Client: The target is a DUF4939 domain-containing protein from Laurasiatheria: MRGQVEGYIVKTLVRIERSRPIPFPETFDGDTDRLPEFIVQTGAYMLVDETLFSSDALKVTFLITRLTGPALQWVIPYIRKGSPLLNDYRGFLAEMKRVFGWVEDEDF

The starting antibody Fv, numbered sequentially along its heavy (HC) and light (LC) chains, is: VH: EVQLVESGGDLVKPGGSLKLSCAASGFTFDTYLMSWVRQTPDKRLEWVATIAPVVGVTYYPDTVKGRFTISRDNAKNTLYLQMSSLKSEDTAMYYCTRIYRTFRYGTAVIDYWGQGTSVTVSS VL: NIMMTQSPSSLAVSAGEKVTMNCKSSQSLLVSSSGKNSLAWYQQKPGQSPKLLIYWASTRASGVPDRFTGSGSGTDFTLTISSVQTEDLAVYYCHQGLSLSLITFGGGTKLEIK

Consultant: Every structure and outcome here is computed, not measured.

Client: The first round tries HC Val54Ala, in CDR-H2, where valine rests against target Val99. What happens?

Consultant: It is predicted to be neutral, so the template stays. Alanine still reaches Val99, suggesting that a small side chain suffices.

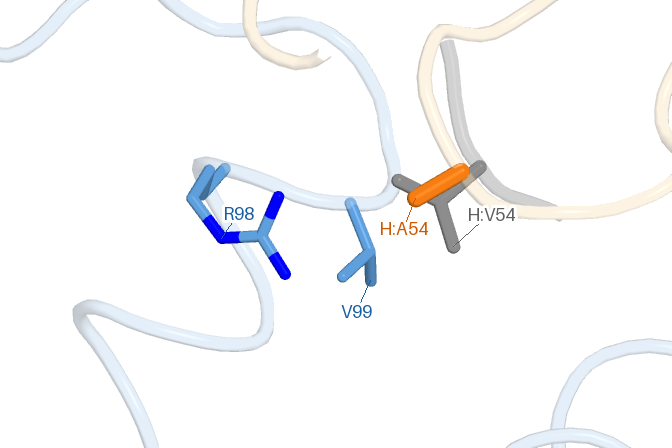
HC Val54Ala is shown beside target Arg98 and Val99, with the old side chain gray, the new one orange and target residues blue. Dashes in these pictures mark polar contacts in a single prediction; the discussion ignores those that don't recur across predictions.

Client: And HC Thr31Ser? This CDR-H1 threonine only grazes target Val103.

Consultant: It outperforms in silico and becomes the template. Serine lies against target Arg98, while HC Asp30 gains a salt bridge and a backbone hydrogen bond to that arginine. Losing the methyl probably lets the loop settle closer.

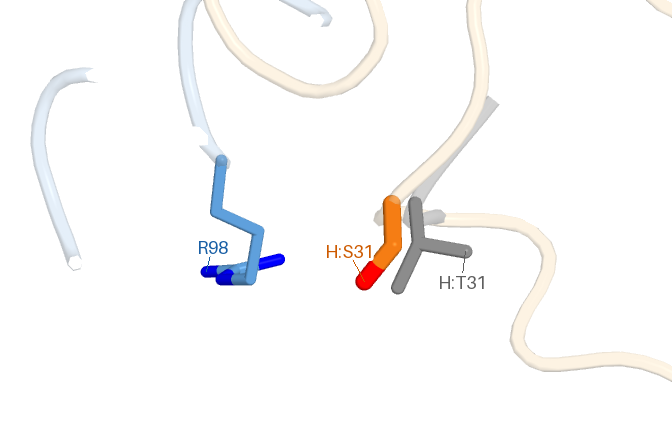
HC Thr31Ser is shown with target Arg98.

Client: What about HC Arg101Val, in CDR-H3? Arginine forms a salt bridge with target Asp33, touches Trp102 and pairs backbones with Val103.

Consultant: The variant is predicted to bind far more weakly and is dropped. Valine keeps the latter two contacts but cannot pair with Asp33, and HC Arg104 lets go of target Asp105. The lost charge pairing is the likely main cost.

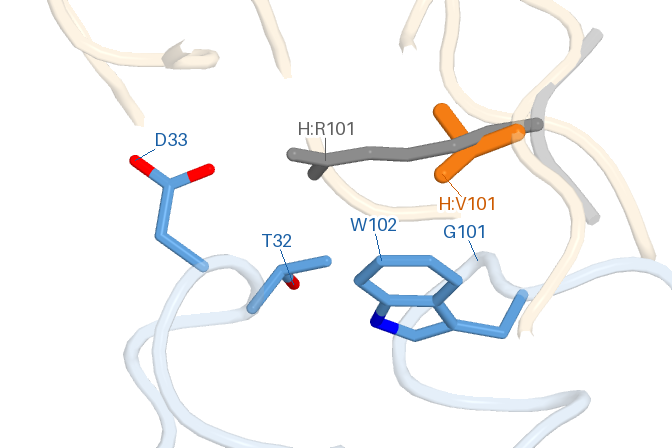
HC Arg101Val is shown with target Thr32, Asp33, Gly101 and Trp102.

Client: How does HC Asp30Phe fare, given that aspartate's salt bridge and backbone bond to target Arg98?

Consultant: It makes little predicted difference and is not kept. The backbone bond survives, the ring leans on Arg98, and CDR-H2 contacts shuffle. Packing may compensate for the missing charge.

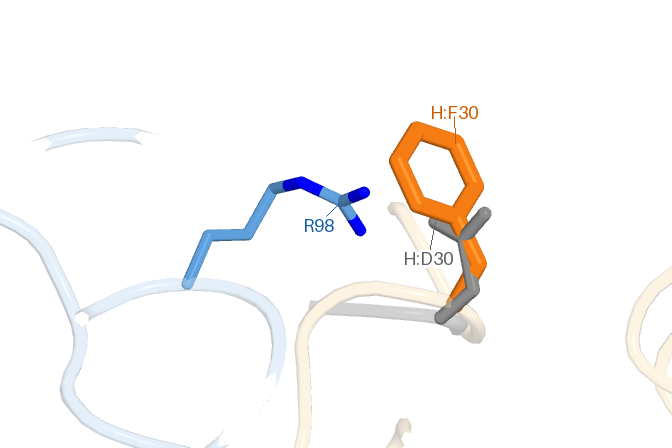
HC Asp30Phe is shown with target Arg98.

Client: Next is HC Phe103Trp/LC Tyr55Val. The CDR-H3 phenylalanine sits among target Pro36, Ile39, Lys97 and Trp102; the framework tyrosine touches target Phe108.

Consultant: The pair is predicted to stabilize the complex, and both carry forward. Tryptophan keeps those neighbors and adds target Leu35, Glu104 and a backbone bond to Val103. Both LC Val55 and LC Trp56 meet Phe108. The larger ring plausibly fills a mostly hydrophobic pocket better, though neither substitution is tested alone.

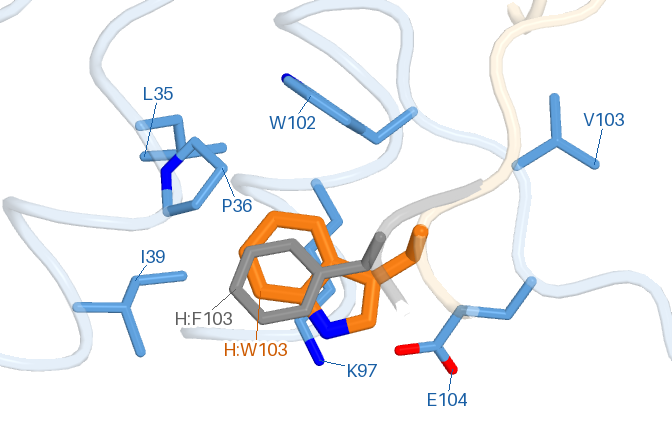
HC Phe103Trp is shown with target Leu35, Pro36, Ile39, Lys97, Trp102, Val103 and Glu104.

Client: And HC Leu33Ile/LC Ser99Asn? The CDR-H1 leucine covers target Gly101, and the CDR-L3 serine hydrogen-bonds to target Asp33.

Consultant: They perform about level with the template in silico, so it stands. Isoleucine still covers Gly101; asparagine touches Asp33 without the bond. A new hydrogen bond from HC Ser31 to target Arg98 may offset that.

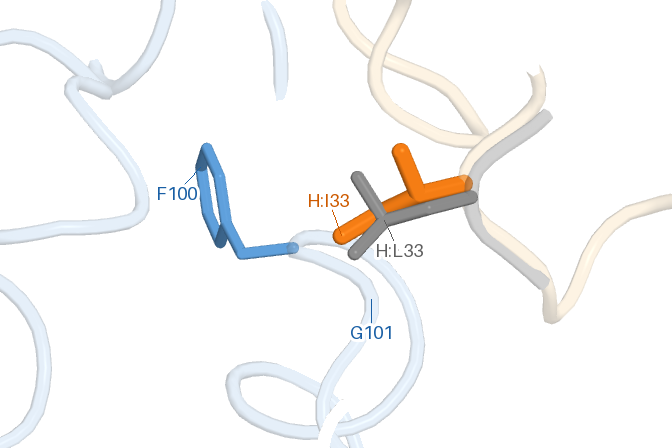
HC Leu33Ile is shown with target Phe100 and Gly101.

Client: What of LC Leu100Tyr, in CDR-L3, where the backbone bonds to target Asp33?

Consultant: This is predicted to be deleterious and is discarded. Tyrosine presses against target Thr32 and Asp33 and hydrogen-bonds to Thr32, but the backbone bond disappears, as does HC Tyr59's bond to Thr32. The ring may crowd this polar patch.

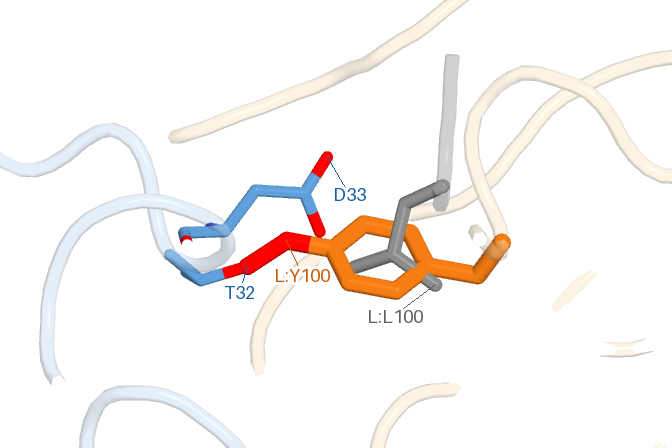
LC Leu100Tyr is shown with target Thr32 and Asp33.

Client: Then comes HC Val55Pro/LC Gly97Ala. The CDR-H2 valine contacts target Pro70, Trp74, Val99 and Phe100; the CDR-L3 glycine has no lasting target contact.

Consultant: This design is predicted to bind more tightly and becomes the template. Neither new residue steadily touches the target. However, HC Val54 gains Trp74 and a backbone bond to Val99, and HC Ser31 bonds to target Arg98. Both substitutions restrict backbone freedom and might favor useful loop shapes, but their contributions cannot be separated.

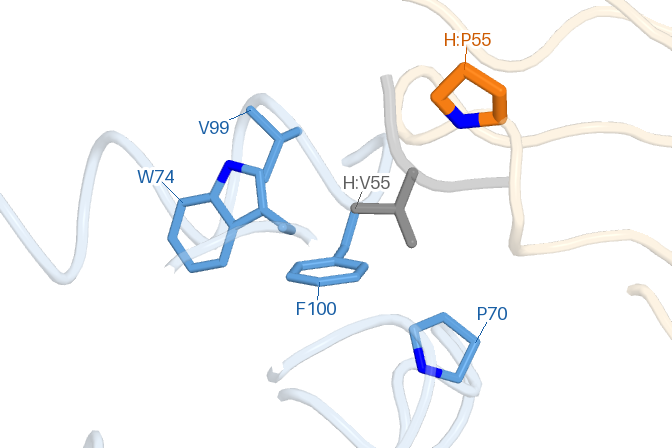
HC Val55Pro is shown with target Pro70, Trp74, Val99 and Phe100.

Client: How about HC Ala52Leu/Arg104His? The CDR-H2 alanine brushes target Thr32 and Val99, while the CDR-H3 arginine now has no steady partner.

Consultant: Together they underperform badly in silico, and both are rejected. Leucine meets target Thr32 and Phe100, and histidine bonds to Glu104 and Glu106. Yet HC Val57 loses target Gly30 and Phe100, and HC Tyr59 loses its bond to Asp31. Leucine may be wedging CDR-H2 away.

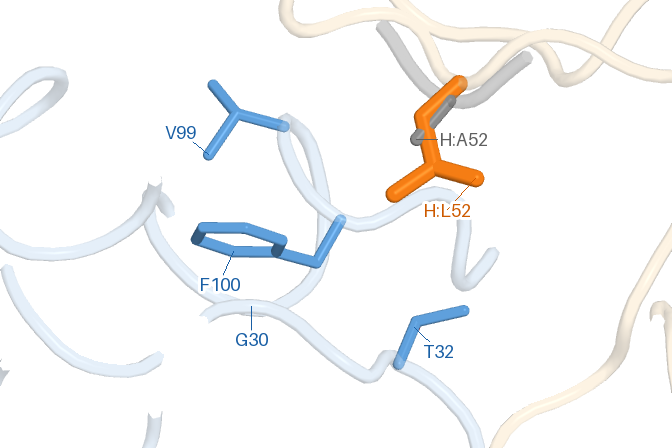
HC Ala52Leu is shown with target Gly30, Thr32, Val99 and Phe100.

Client: And HC Thr58Met/Tyr100Phe? The CDR-H2 threonine stays off the target; the CDR-H3 tyrosine lies on target Val103.

Consultant: The predicted effect is neutral, leaving the template unchanged. Methionine also stays clear, while phenylalanine keeps Val103 and adds target Phe108. The tyrosine hydroxyl seems dispensable.

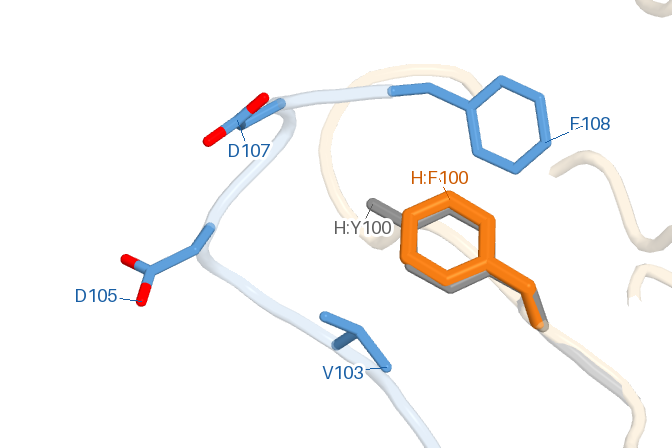
HC Tyr100Phe is shown with target Val103, Asp105, Asp107 and Phe108.

Client: What does LC Leu100Thr do at the position whose backbone bonds to target Asp33?

Consultant: Predicted binding hardly moves, and leucine stays. Threonine trades that bond for side-chain hydrogen bonds to target Thr32 and Asp33. A compact polar residue apparently fits better than tyrosine.

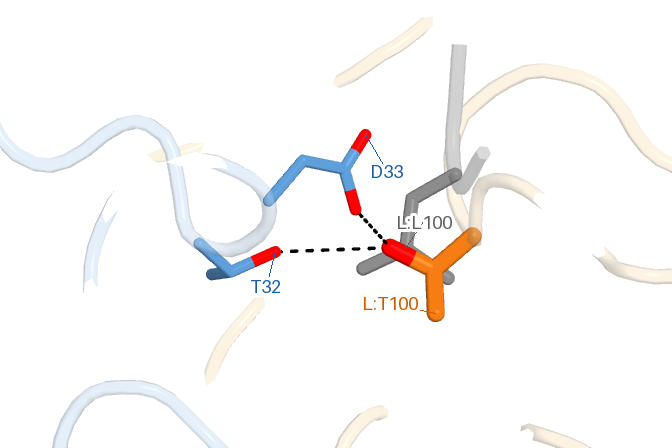
LC Leu100Thr is shown with target Thr32 and Asp33.

Client: And HC Thr102Ser? This CDR-H3 threonine now only skims target Trp102, Val103 and Asp105.

Consultant: It ties with the template in silico and is not adopted. Serine still skims Trp102 and Val103, so the methyl probably contributes little.

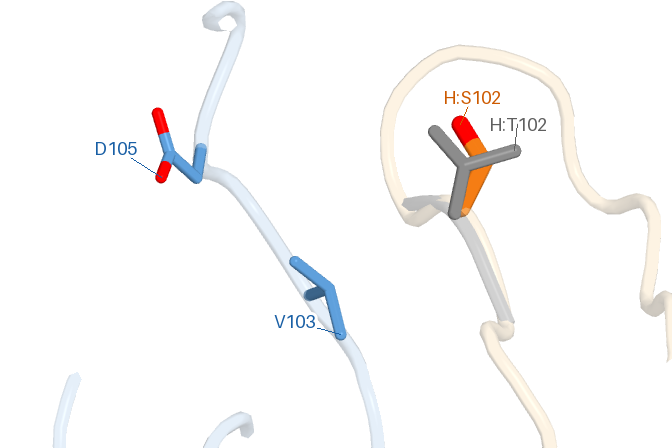
HC Thr102Ser is shown with target Val103 and Asp105.

Client: What about HC Pro53Tyr/LC Leu100His? The CDR-H2 proline rests on target Val99 and Gly101, and the leucine's backbone holds target Asp33.

Consultant: The combination is predicted to destabilize the complex and is set aside. Tyrosine pairs backbones with Val99 but leaves Gly101, and histidine bonds to target Thr32 and Asp33. Meanwhile, HC Asp30 and Ser31 lose their bonds to target Arg98. That loss may explain the result, though either substitution could be responsible.

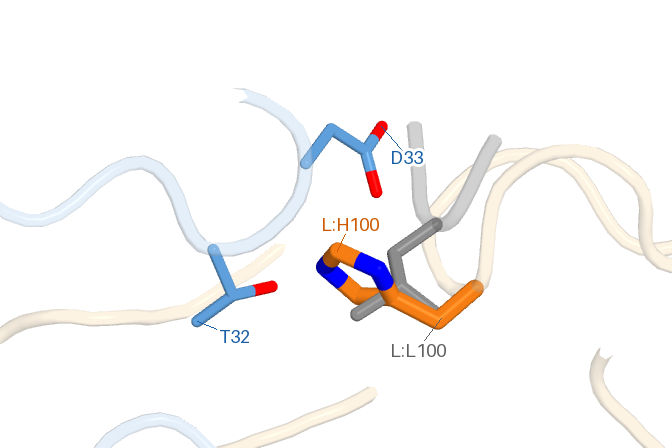
LC Leu100His is shown with target Thr32 and Asp33.

Client: And HC Gly56Leu/Arg104His? The CDR-H2 glycine just reaches target Pro70, and the arginine lacks a steady contact.

Consultant: These are predicted to be neutral, so the template holds. Leucine touches target Pro70 and Gln73, and histidine bonds to the Glu104 backbone. Since histidine is tolerated here, HC Ala52Leu is the likelier cause of the earlier large drop.

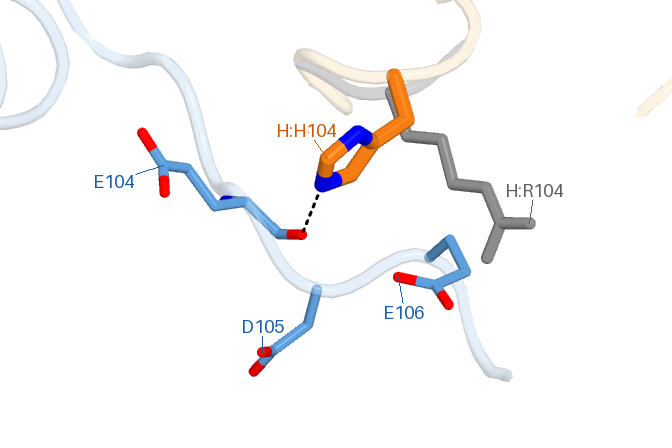
HC Arg104His is shown with target Glu104, Asp105 and Glu106.

Client: Which design comes out best?

Consultant: The one carrying HC Thr31Ser/Val55Pro/Phe103Trp and LC Tyr55Val/Gly97Ala, which far outperforms the starting Fv in silico: VH: EVQLVESGGDLVKPGGSLKLSCAASGFTFDSYLMSWVRQTPDKRLEWVATIAPVPGVTYYPDTVKGRFTISRDNAKNTLYLQMSSLKSEDTAMYYCTRIYRTWRYGTAVIDYWGQGTSVTVSS VL: NIMMTQSPSSLAVSAGEKVTMNCKSSQSLLVSSSGKNSLAWYQQKPGQSPKLLIVWASTRASGVPDRFTGSGSGTDFTLTISSVQTEDLAVYYCHQALSLSLITFGGGTKLEIK

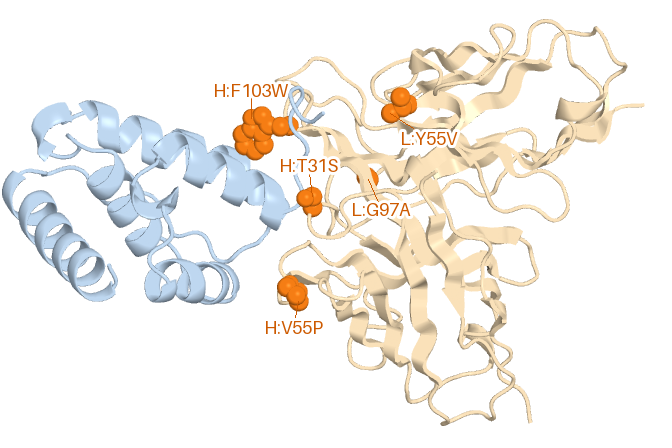
The whole final complex is shown with the target pale blue, the binder pale orange and side chains differing from the start as orange spheres.

Client: So what does this target want from a binder?

Consultant: The predictions favor arginine at HC 101 facing target Asp33, and a large aromatic at HC 103 in the pocket around target Pro36, Ile39 and Trp102. They favor serine at HC 31, with the HC 30 backbone holding target Arg98, and a small hydrophobic HC 54 beside target Val99. HC Pro55 and LC Ala97 are favored as a pair, perhaps for loop shape.

Near target Asp31, Thr32 and Asp33, the modelled interface keeps the hydrogen bonds of HC Tyr59 and accepts leucine or threonine at LC 100. The predictions argue against replacing HC Arg101 with a small nonpolar residue, placing tyrosine at LC 100 and, less certainly, adding bulk at HC 52 or 53.